The target is a DUF3969 family protein from Deinococcus pimensis, or possibly one domain of it. The binding site is mostly helical, with aromatic side chains set among acidic residues and arginines. The binder is a nanobody of 121 residues.

Target sequence: MTENVRMTLDMDVKSNETVLLTLLLGLLDVVERGVVHVDDAERMLLHPFRNARLAALGVRPEVLELLEASFFLGDTWRLGDASFRSTLKQLREGALMCLTAESPAPLRVRLSVEGT

Starting nanobody: EVQLVESGGGTVQPGGSLRLSCEVSGTTSSDYKAGWDRQAPGKQRELVATITPEGSTLYADSVKGRFAISRDKDKNTVYLEMNNLKPEDTAVYYCDVRYEVDDDDDYEKSWGQGTQVTVSS

Predicted complex (target, then binder):
Amino acid sequence: MTENVRMTLDMDVKSNETVLLTLLLGLLDVVERGVVHVDDAERMLLHPFRNARLAALGVRPEVLELLEASFFLGDTWRLGDASFRSTLKQLREGALMCLTAESPAPLRVRLSVEGT
Amino acid sequence: EVQLVESGGGTVQPGGSLRLSCEVSGTTSSDYKAGWDRQAPGKQRELVATITPEGSTLYADSVKGRFAISRDKDKNTVYLEMNNLKPEDTAVYYCDVRYEVDDDDDYEKSWGQGTQVTVSS
């Protein structure tokens, strides 16, 4: 019987974007390296299905647009390596620009790990 | 259970037009990514077009400017308008959808049975 481990990030609204963009960048890297399949990355994060909820939390439109654009990554993989790598580059650059567009502020993030 | 029914295929002369339809049933929402693939005899299945829940589109280079994907959310139907058809467009065309399921972070894919498009004089 496999047990799940719950990991929870408690963060303020402003930290949500930074954490989200950091997770997105990490996921893009492992997809590029072939460690995580693009289909799995899409199931995890690279889709816009949370965008309405994220908008209600105050996530900027440019971040939401990035999640929408990320949903094309699997399609560009099917179109060919050049399309895939171009889209990866654009997504990575977009995420980094979103991160650097804000003035630096302390992150308010706490990670909790529970065994259940 | 999500079901897809394709229609609108047929035989047309070069330069002609066709409109493919894909009726989607069994979803609780019209928030899905939809797409069209095609497979010609002896060739690999290839992506033709895709449309996101937000309405953004992507096309294969071979069909850009000639094909247009769209959807009617009220009829829960996805369309592929194909213009200036060429013999190399001859293939079975399949629609697919990717949609969110119960757990917030999971989704599934469903495919249609395909519809034949033949471009010949």

All structures and outcomes here are computed, and none has been confirmed by experiment. Residues are numbered sequentially along each chain, not by an antibody scheme. Every mutation is in the nanobody, and each trial is compared with the baseline, the best design so far.

## Trial 1: R98I and D105G

Are R98I and D105G tolerated without loss of affinity? Yes, and predicted affinity even improves. In CDR3, R98 only grazes the target's F49 and D75, whereas isoleucine packs against F49 and F71, a natural pairing of hydrocarbon with aromatic rings. Nearby, G105 gives up a salt bridge to the target's R50, though the backbone of binder D104 now hydrogen-bonds to that arginine. The new packing is a plausible source of the gain, but the mutations arrive together. Both enter the baseline.

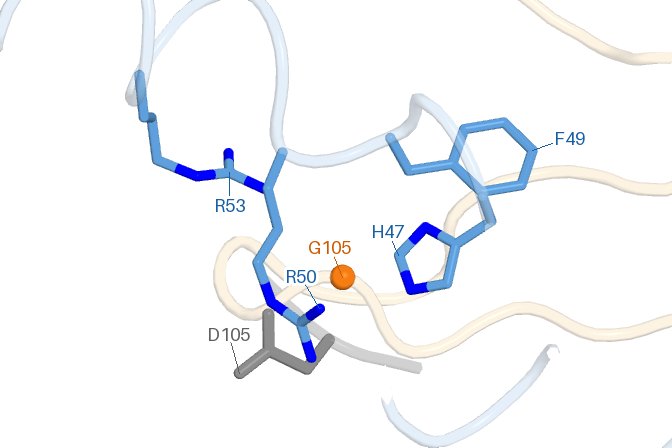
D105G near the target's H47, F49, R50 and R53, with the old binder overlaid on the new pose, the old side chain gray, the new residue orange and target residues blue. These views use one predicted model apiece and draw its polar contacts as dashes; the text counts only contacts that most of the models share.

## Trial 2: I98F and E100D

After I98F and E100D, does the nanobody bind more or less avidly? Apparently neither; predicted binding looks unchanged. F98 keeps the target's F49 and trades F71 for E42 and H47. The shorter D100 still rests on F49 but loses the salt bridge to the target's R53. Gains and losses may cancel, and the baseline stays.

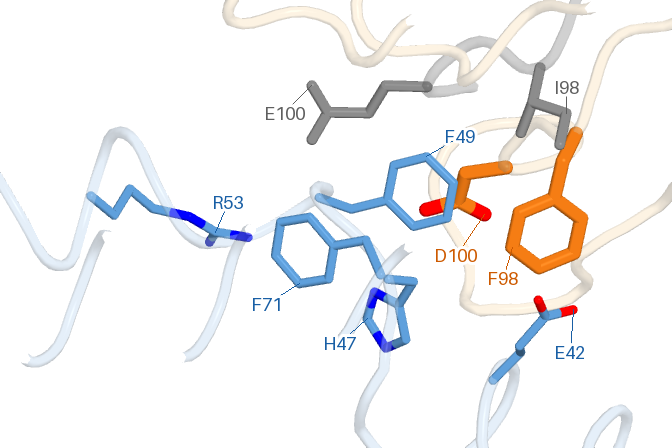
I98F and E100D with the target's E42, H47, F49, R53 and F71.

## Trial 3: D31N and D104G

Would you expect D31N and D104G to loosen the nanobody's hold? The predicted hold is about the same. Position 31, in CDR1, only brushes the target's F49 with either side chain. G104 loses the backbone hydrogen bond to the target's R50, while binder D106 regains a salt bridge to R43, perhaps compensating. Neither mutation is kept.

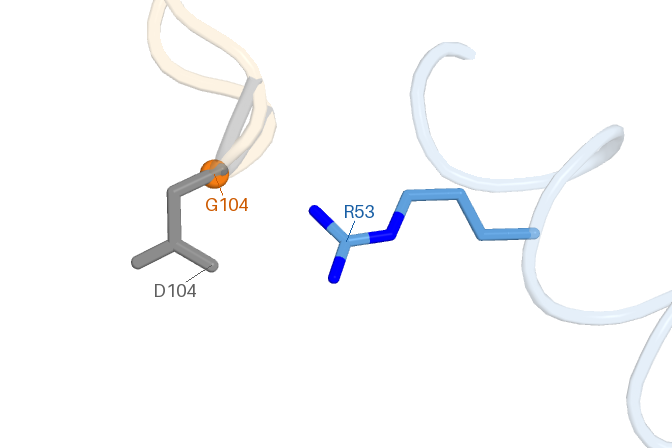
D104G beside the target's R53.

## Trial 4: K33H and E100Y

Is the K33H and E100Y variant predicted to be the better binder? No, it is predicted to be far worse, and the complex cannot be placed reliably. In the baseline, K33 of CDR1 packs on the target's F71, hydrogen-bonds to its backbone and forms a salt bridge with D75. Histidine is shorter and usually uncharged, so it is unlikely to do all that. Tyrosine also removes the charge that pairs E100 with the target's R53, so the blame cannot be apportioned.

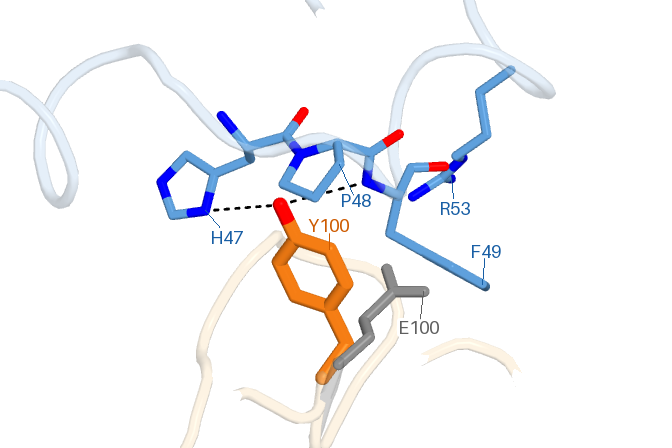
E100Y with the target's H47, P48, F49 and R53.

## Trial 5: P53I and I98L

How do P53I and I98L affect the thermodynamic favourability of binding? It is predicted to go down. In CDR2, I53 packs on the target's P48 and F49, where the baseline's proline makes no stable contact. But L98 shifts from the target's F71 toward P48, and binder K33 stops packing on F71 too. Weaker coverage of that ring could be responsible, as could the loss of proline's rigidity.

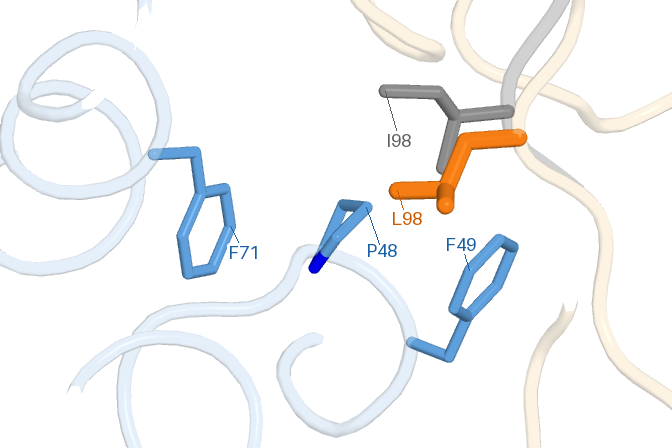
I98L with the target's P48, F49 and F71.

## Trial 6: T52Y and L58F

Are T52Y and L58F tolerated without loss of affinity? No, predicted affinity falls. In CDR2, T52 hydrogen-bonds to the target's E68, while tyrosine leaves E68 and bonds to D75 and the backbone of F71. Binder K33 loses its own bond to that backbone. F58 keeps the target's F72 but swaps D75 and L79 for T76. Two added rings may be too bulky for this helix face.

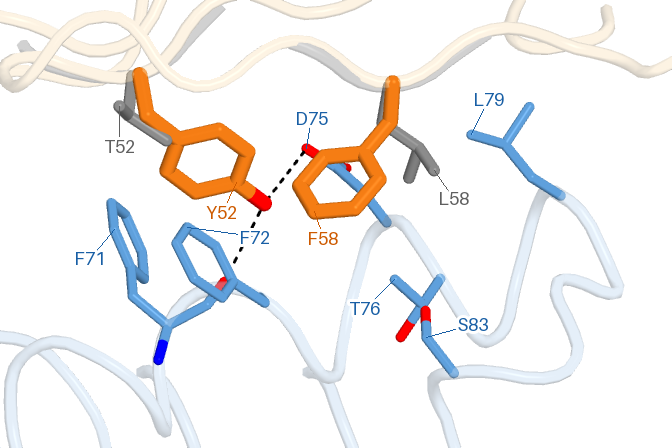
T52Y and L58F with the target's F71, F72, D75, T76, L79 and S83, the old binder overlaid on the new pose.

## Trial 7: I98V and Y99R

With I98V and Y99R, does the nanobody bind more or less avidly? Less avidly, the prediction suggests. Valine, one carbon smaller than isoleucine, still reaches the target's F71 but no longer packs on F49. Position 99 only skims F49 either way. The lost packing is the visible explanation, although Y99 might also help shape CDR3.

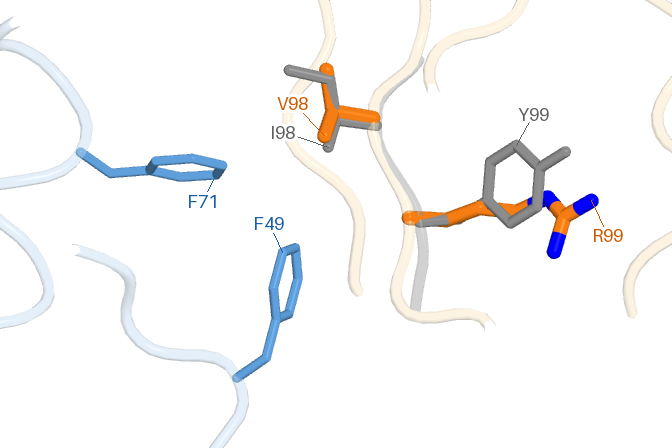
I98V and Y99R with the target's F49 and F71.

## Trial 8: D31N and G105R

Would you expect D31N and G105R to loosen the hold on the target? They leave the predicted hold about the same. N31 remains peripheral, and R105, like the glycine before it, makes only glancing contact with the target's R50. An extra positive charge near arginines could repel, but binder D103 and D104 both gain salt bridges to the target's R53, possibly offsetting it. The baseline is unchanged.

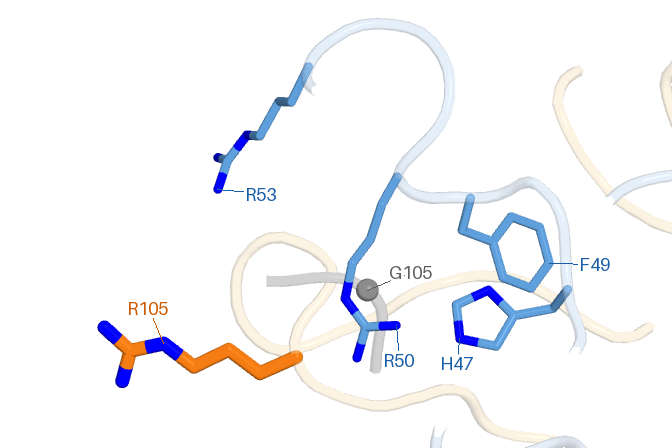
G105R with the target's H47, F49, R50 and R53.

## Trial 9: G55R and D103Y

Is the variant with G55R and D103Y predicted to bind better? No, it comes out comparable. Position 55, in CDR2, has no lasting contact before or after. Y103 packs on the target's R53 and keeps the hydrogen bond to it, which comes from the binder's backbone and so needs no particular side chain. Neither mutation is carried forward.

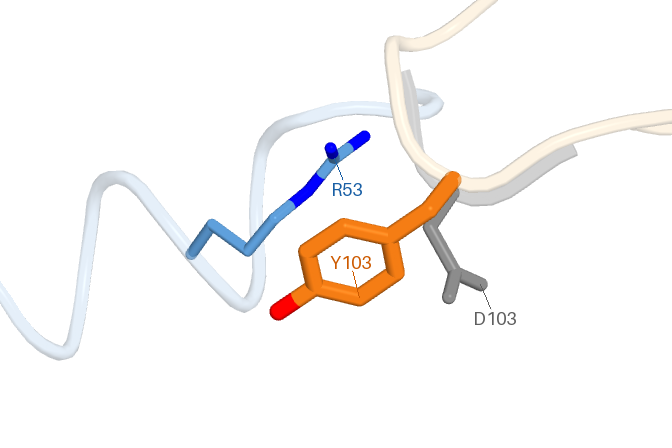
D103Y beside the target's R53.

## Trial 10: D31N and Y107F

What do D31N and Y107F do to the favourability of binding? It is predicted to be essentially unaffected. N31 again stays at the margin. F107 loses tyrosine's hydrogen bond to the backbone of the target's R43 but keeps all its packing on E42, R43, H47, F49 and F71. The hydroxyl appears dispensable, though the baseline retains it.

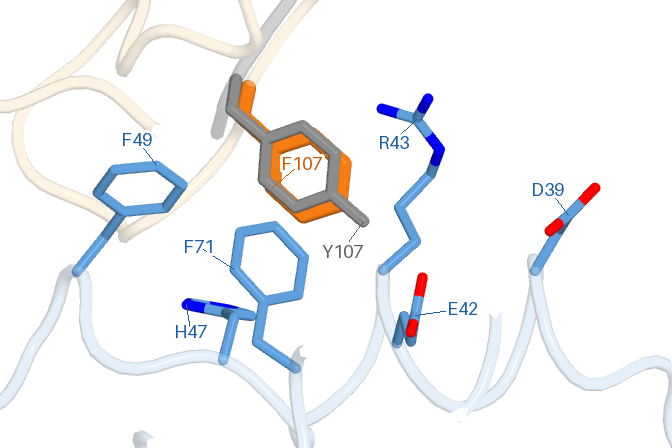
Y107F with the target's D39, E42, R43, H47, F49 and F71.

## Trial 11: E54G and D104G

Are E54G and D104G tolerated without loss of affinity? Yes, and affinity is predicted to rise. In CDR2, E54 holds a negative charge close to the target's E68. Glycine removes that repulsion and hydrogen-bonds to E68 through its backbone, while binder P53 settles onto the target's P48 and F49. G104 again loses its bond to the target's R50, and binder D103 gains a salt bridge to R53. Since D104G brought no gain alongside D31N, E54G is the likelier contributor, though it is never tested alone. Both join the baseline.

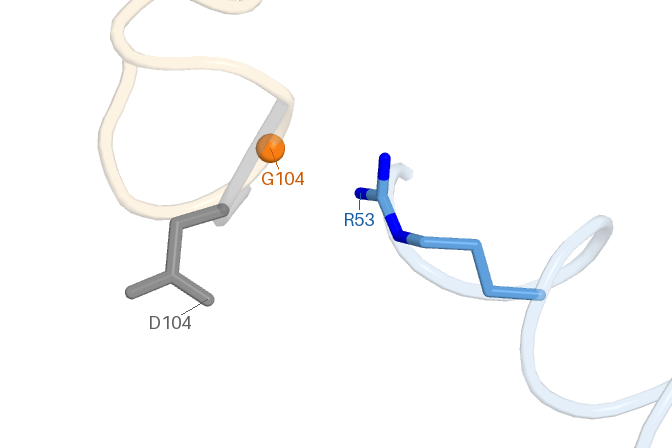
D104G next to the target's R53.

## Trial 12: Y32V and E100Y

After Y32V and E100Y, is binding more or less avid? Less avid, by the prediction. In CDR1, V32 loses tyrosine's faint touch on the target's F49. Y100 adds packing on the target's H47, but binder K33 and I98 both stop packing on F71. Both variants containing E100Y fare poorly, which casts suspicion on a bulky ring here without isolating it.

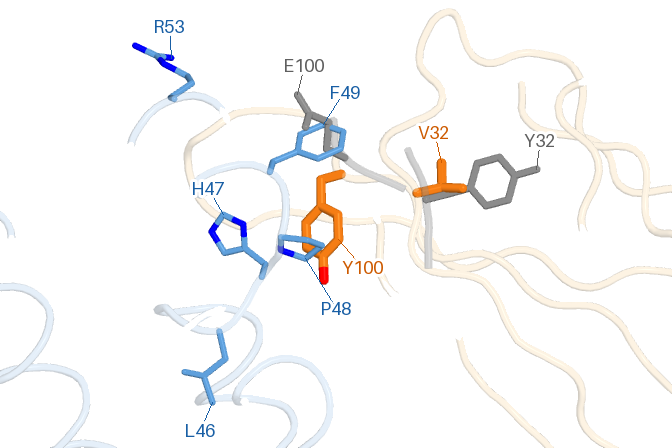
Y32V and E100Y with the target's L46, H47, P48, F49 and R53.

## Trial 13: G54F and G55A

Would you expect G54F and G55A to loosen the nanobody's grip? They are predicted to loosen it. F54 packs on the target's P48 and E68 but forfeits the backbone hydrogen bond to E68. A55, like the glycine it replaces, hardly meets E68. Glycine allows backbone angles that other residues resist, and this CDR2 turn may need that freedom.

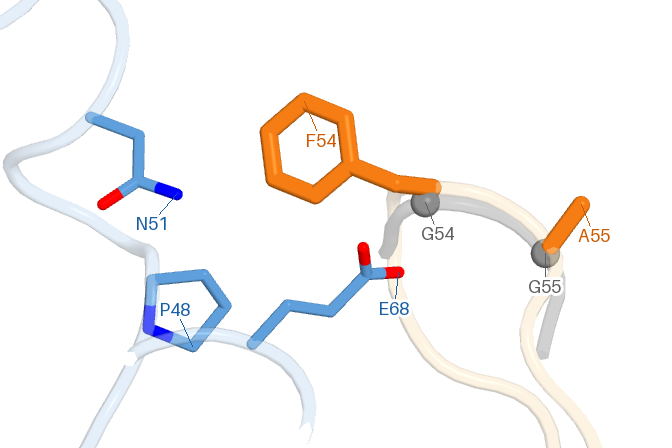
G54F and G55A with the target's P48, N51 and E68.

## Trial 14: L58V and Y107G

Is the L58V and Y107G variant predicted to be the better binder? No, it is predicted to be much worse. V58 keeps the target's F72 but loses D75 and L79. G107 gives up the ring's broad packing and both hydrogen bonds to the target's R43. Given that phenylalanine is tolerated at 107, losing the ring probably matters greatly, but the shorter side chain at 58 may share the cost.

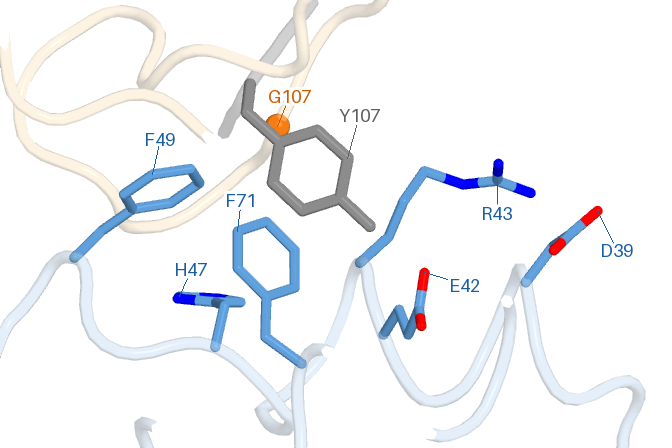
Y107G with the target's D39, E42, R43, H47, F49 and F71.

## Trial 15: Y99G and D103Y

How is the favourability of binding affected by Y99G and D103Y? The computed favourability drops. Y103 loses both the salt bridge and the backbone bond to the target's R53. Position 99 still only grazes the target's F49, yet binder I98 slips off F71 and Y107 off E42. D103Y was tolerated on an earlier baseline, so either the salt bridge now matters or glycine at 99 unsettles CDR3.

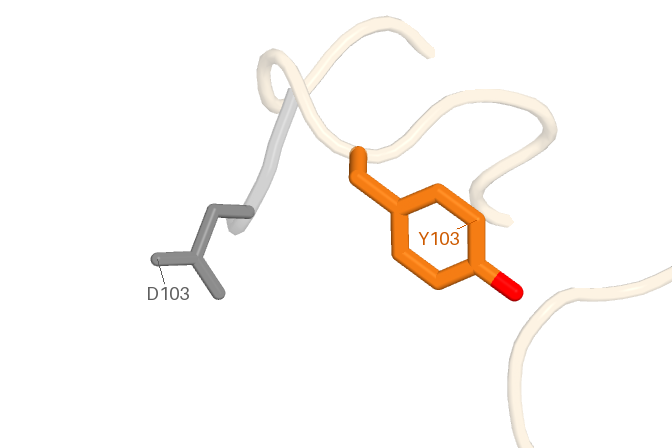
D103Y, with the old binder overlaid on the new pose and no target residue near enough to draw.

## Trial 16: T52N and G105D

Are T52N and G105D tolerated without loss of affinity? Yes, and the modelled affinity improves. N52 keeps threonine's packing on the target's E68 and F72 but hydrogen-bonds to the backbone of E68, and binder S56 gains a bond to E68. D105 forms salt bridges with the target's R50 and R53, plus a backbone bond to R50, while binder D103 loses its salt bridge. Either mutation could account for the gain, and both are kept. The return of D105 also hints that R98I drove the improvement in trial 1.

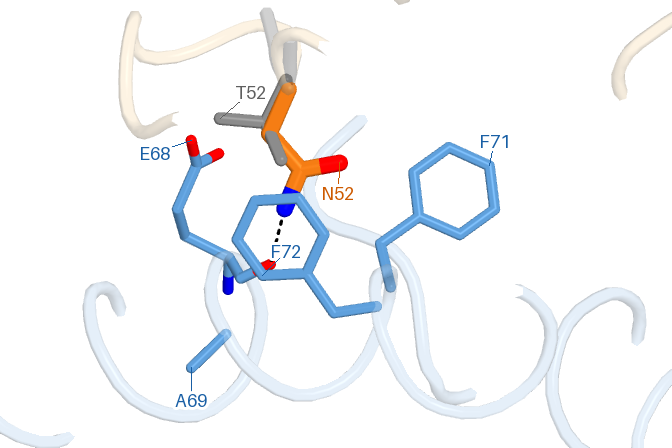
T52N with the target's E68, A69, F71 and F72.

## What this target wants

The best design overall comes from trial 16 and differs from the start by T52N, E54G, R98I and D104G. It is predicted to bind far better than the starting nanobody, with a confidently modelled interface.

Final nanobody: EVQLVESGGGTVQPGGSLRLSCEVSGTTSSDYKAGWDRQAPGKQRELVATINPGGSTLYADSVKGRFAISRDKDKNTVYLEMNNLKPEDTAVYYCDVIYEVDDGDDYEKSWGQGTQVTVSS

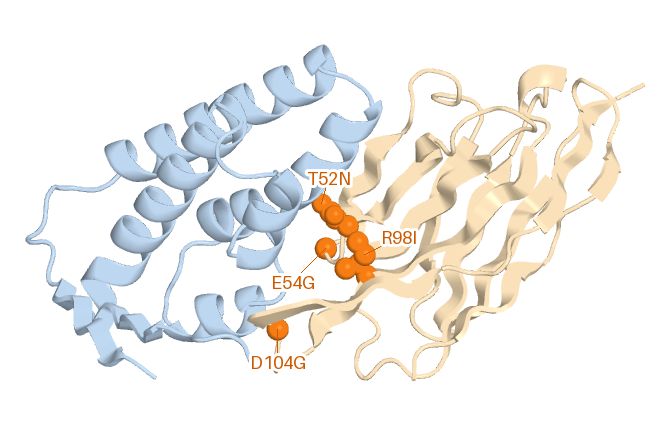
The whole final complex, with the target pale blue, the binder pale orange and the side chains that differ from the start as orange spheres.

These preferences are inferred from paired mutations. The predictions favor covering the target's F49 and F71, with isoleucine at binder position 98 spanning both and an aromatic ring, tyrosine or phenylalanine, at 107. They also favor keeping binder K33, which links the target's F71 and D75, and L58, which lies across F72, D75 and L79.

Near the target's E68, the favored CDR2 is compact and uncharged, with asparagine at 52, proline at 53 and glycine at 54. Facing the target's arginines, the best design uses aspartates: D105 for R50 and R53, D106 for R43 and framework D37 for R78. Binder positions 31 and 104 appear more permissive.

The predictions argue against a negative charge beside the target's E68, against added rings at binder positions 52, 54, 58 and 100, and against shrinking 58, 98 or 107. Replacing Y99 also looks risky, despite how little it touches the target.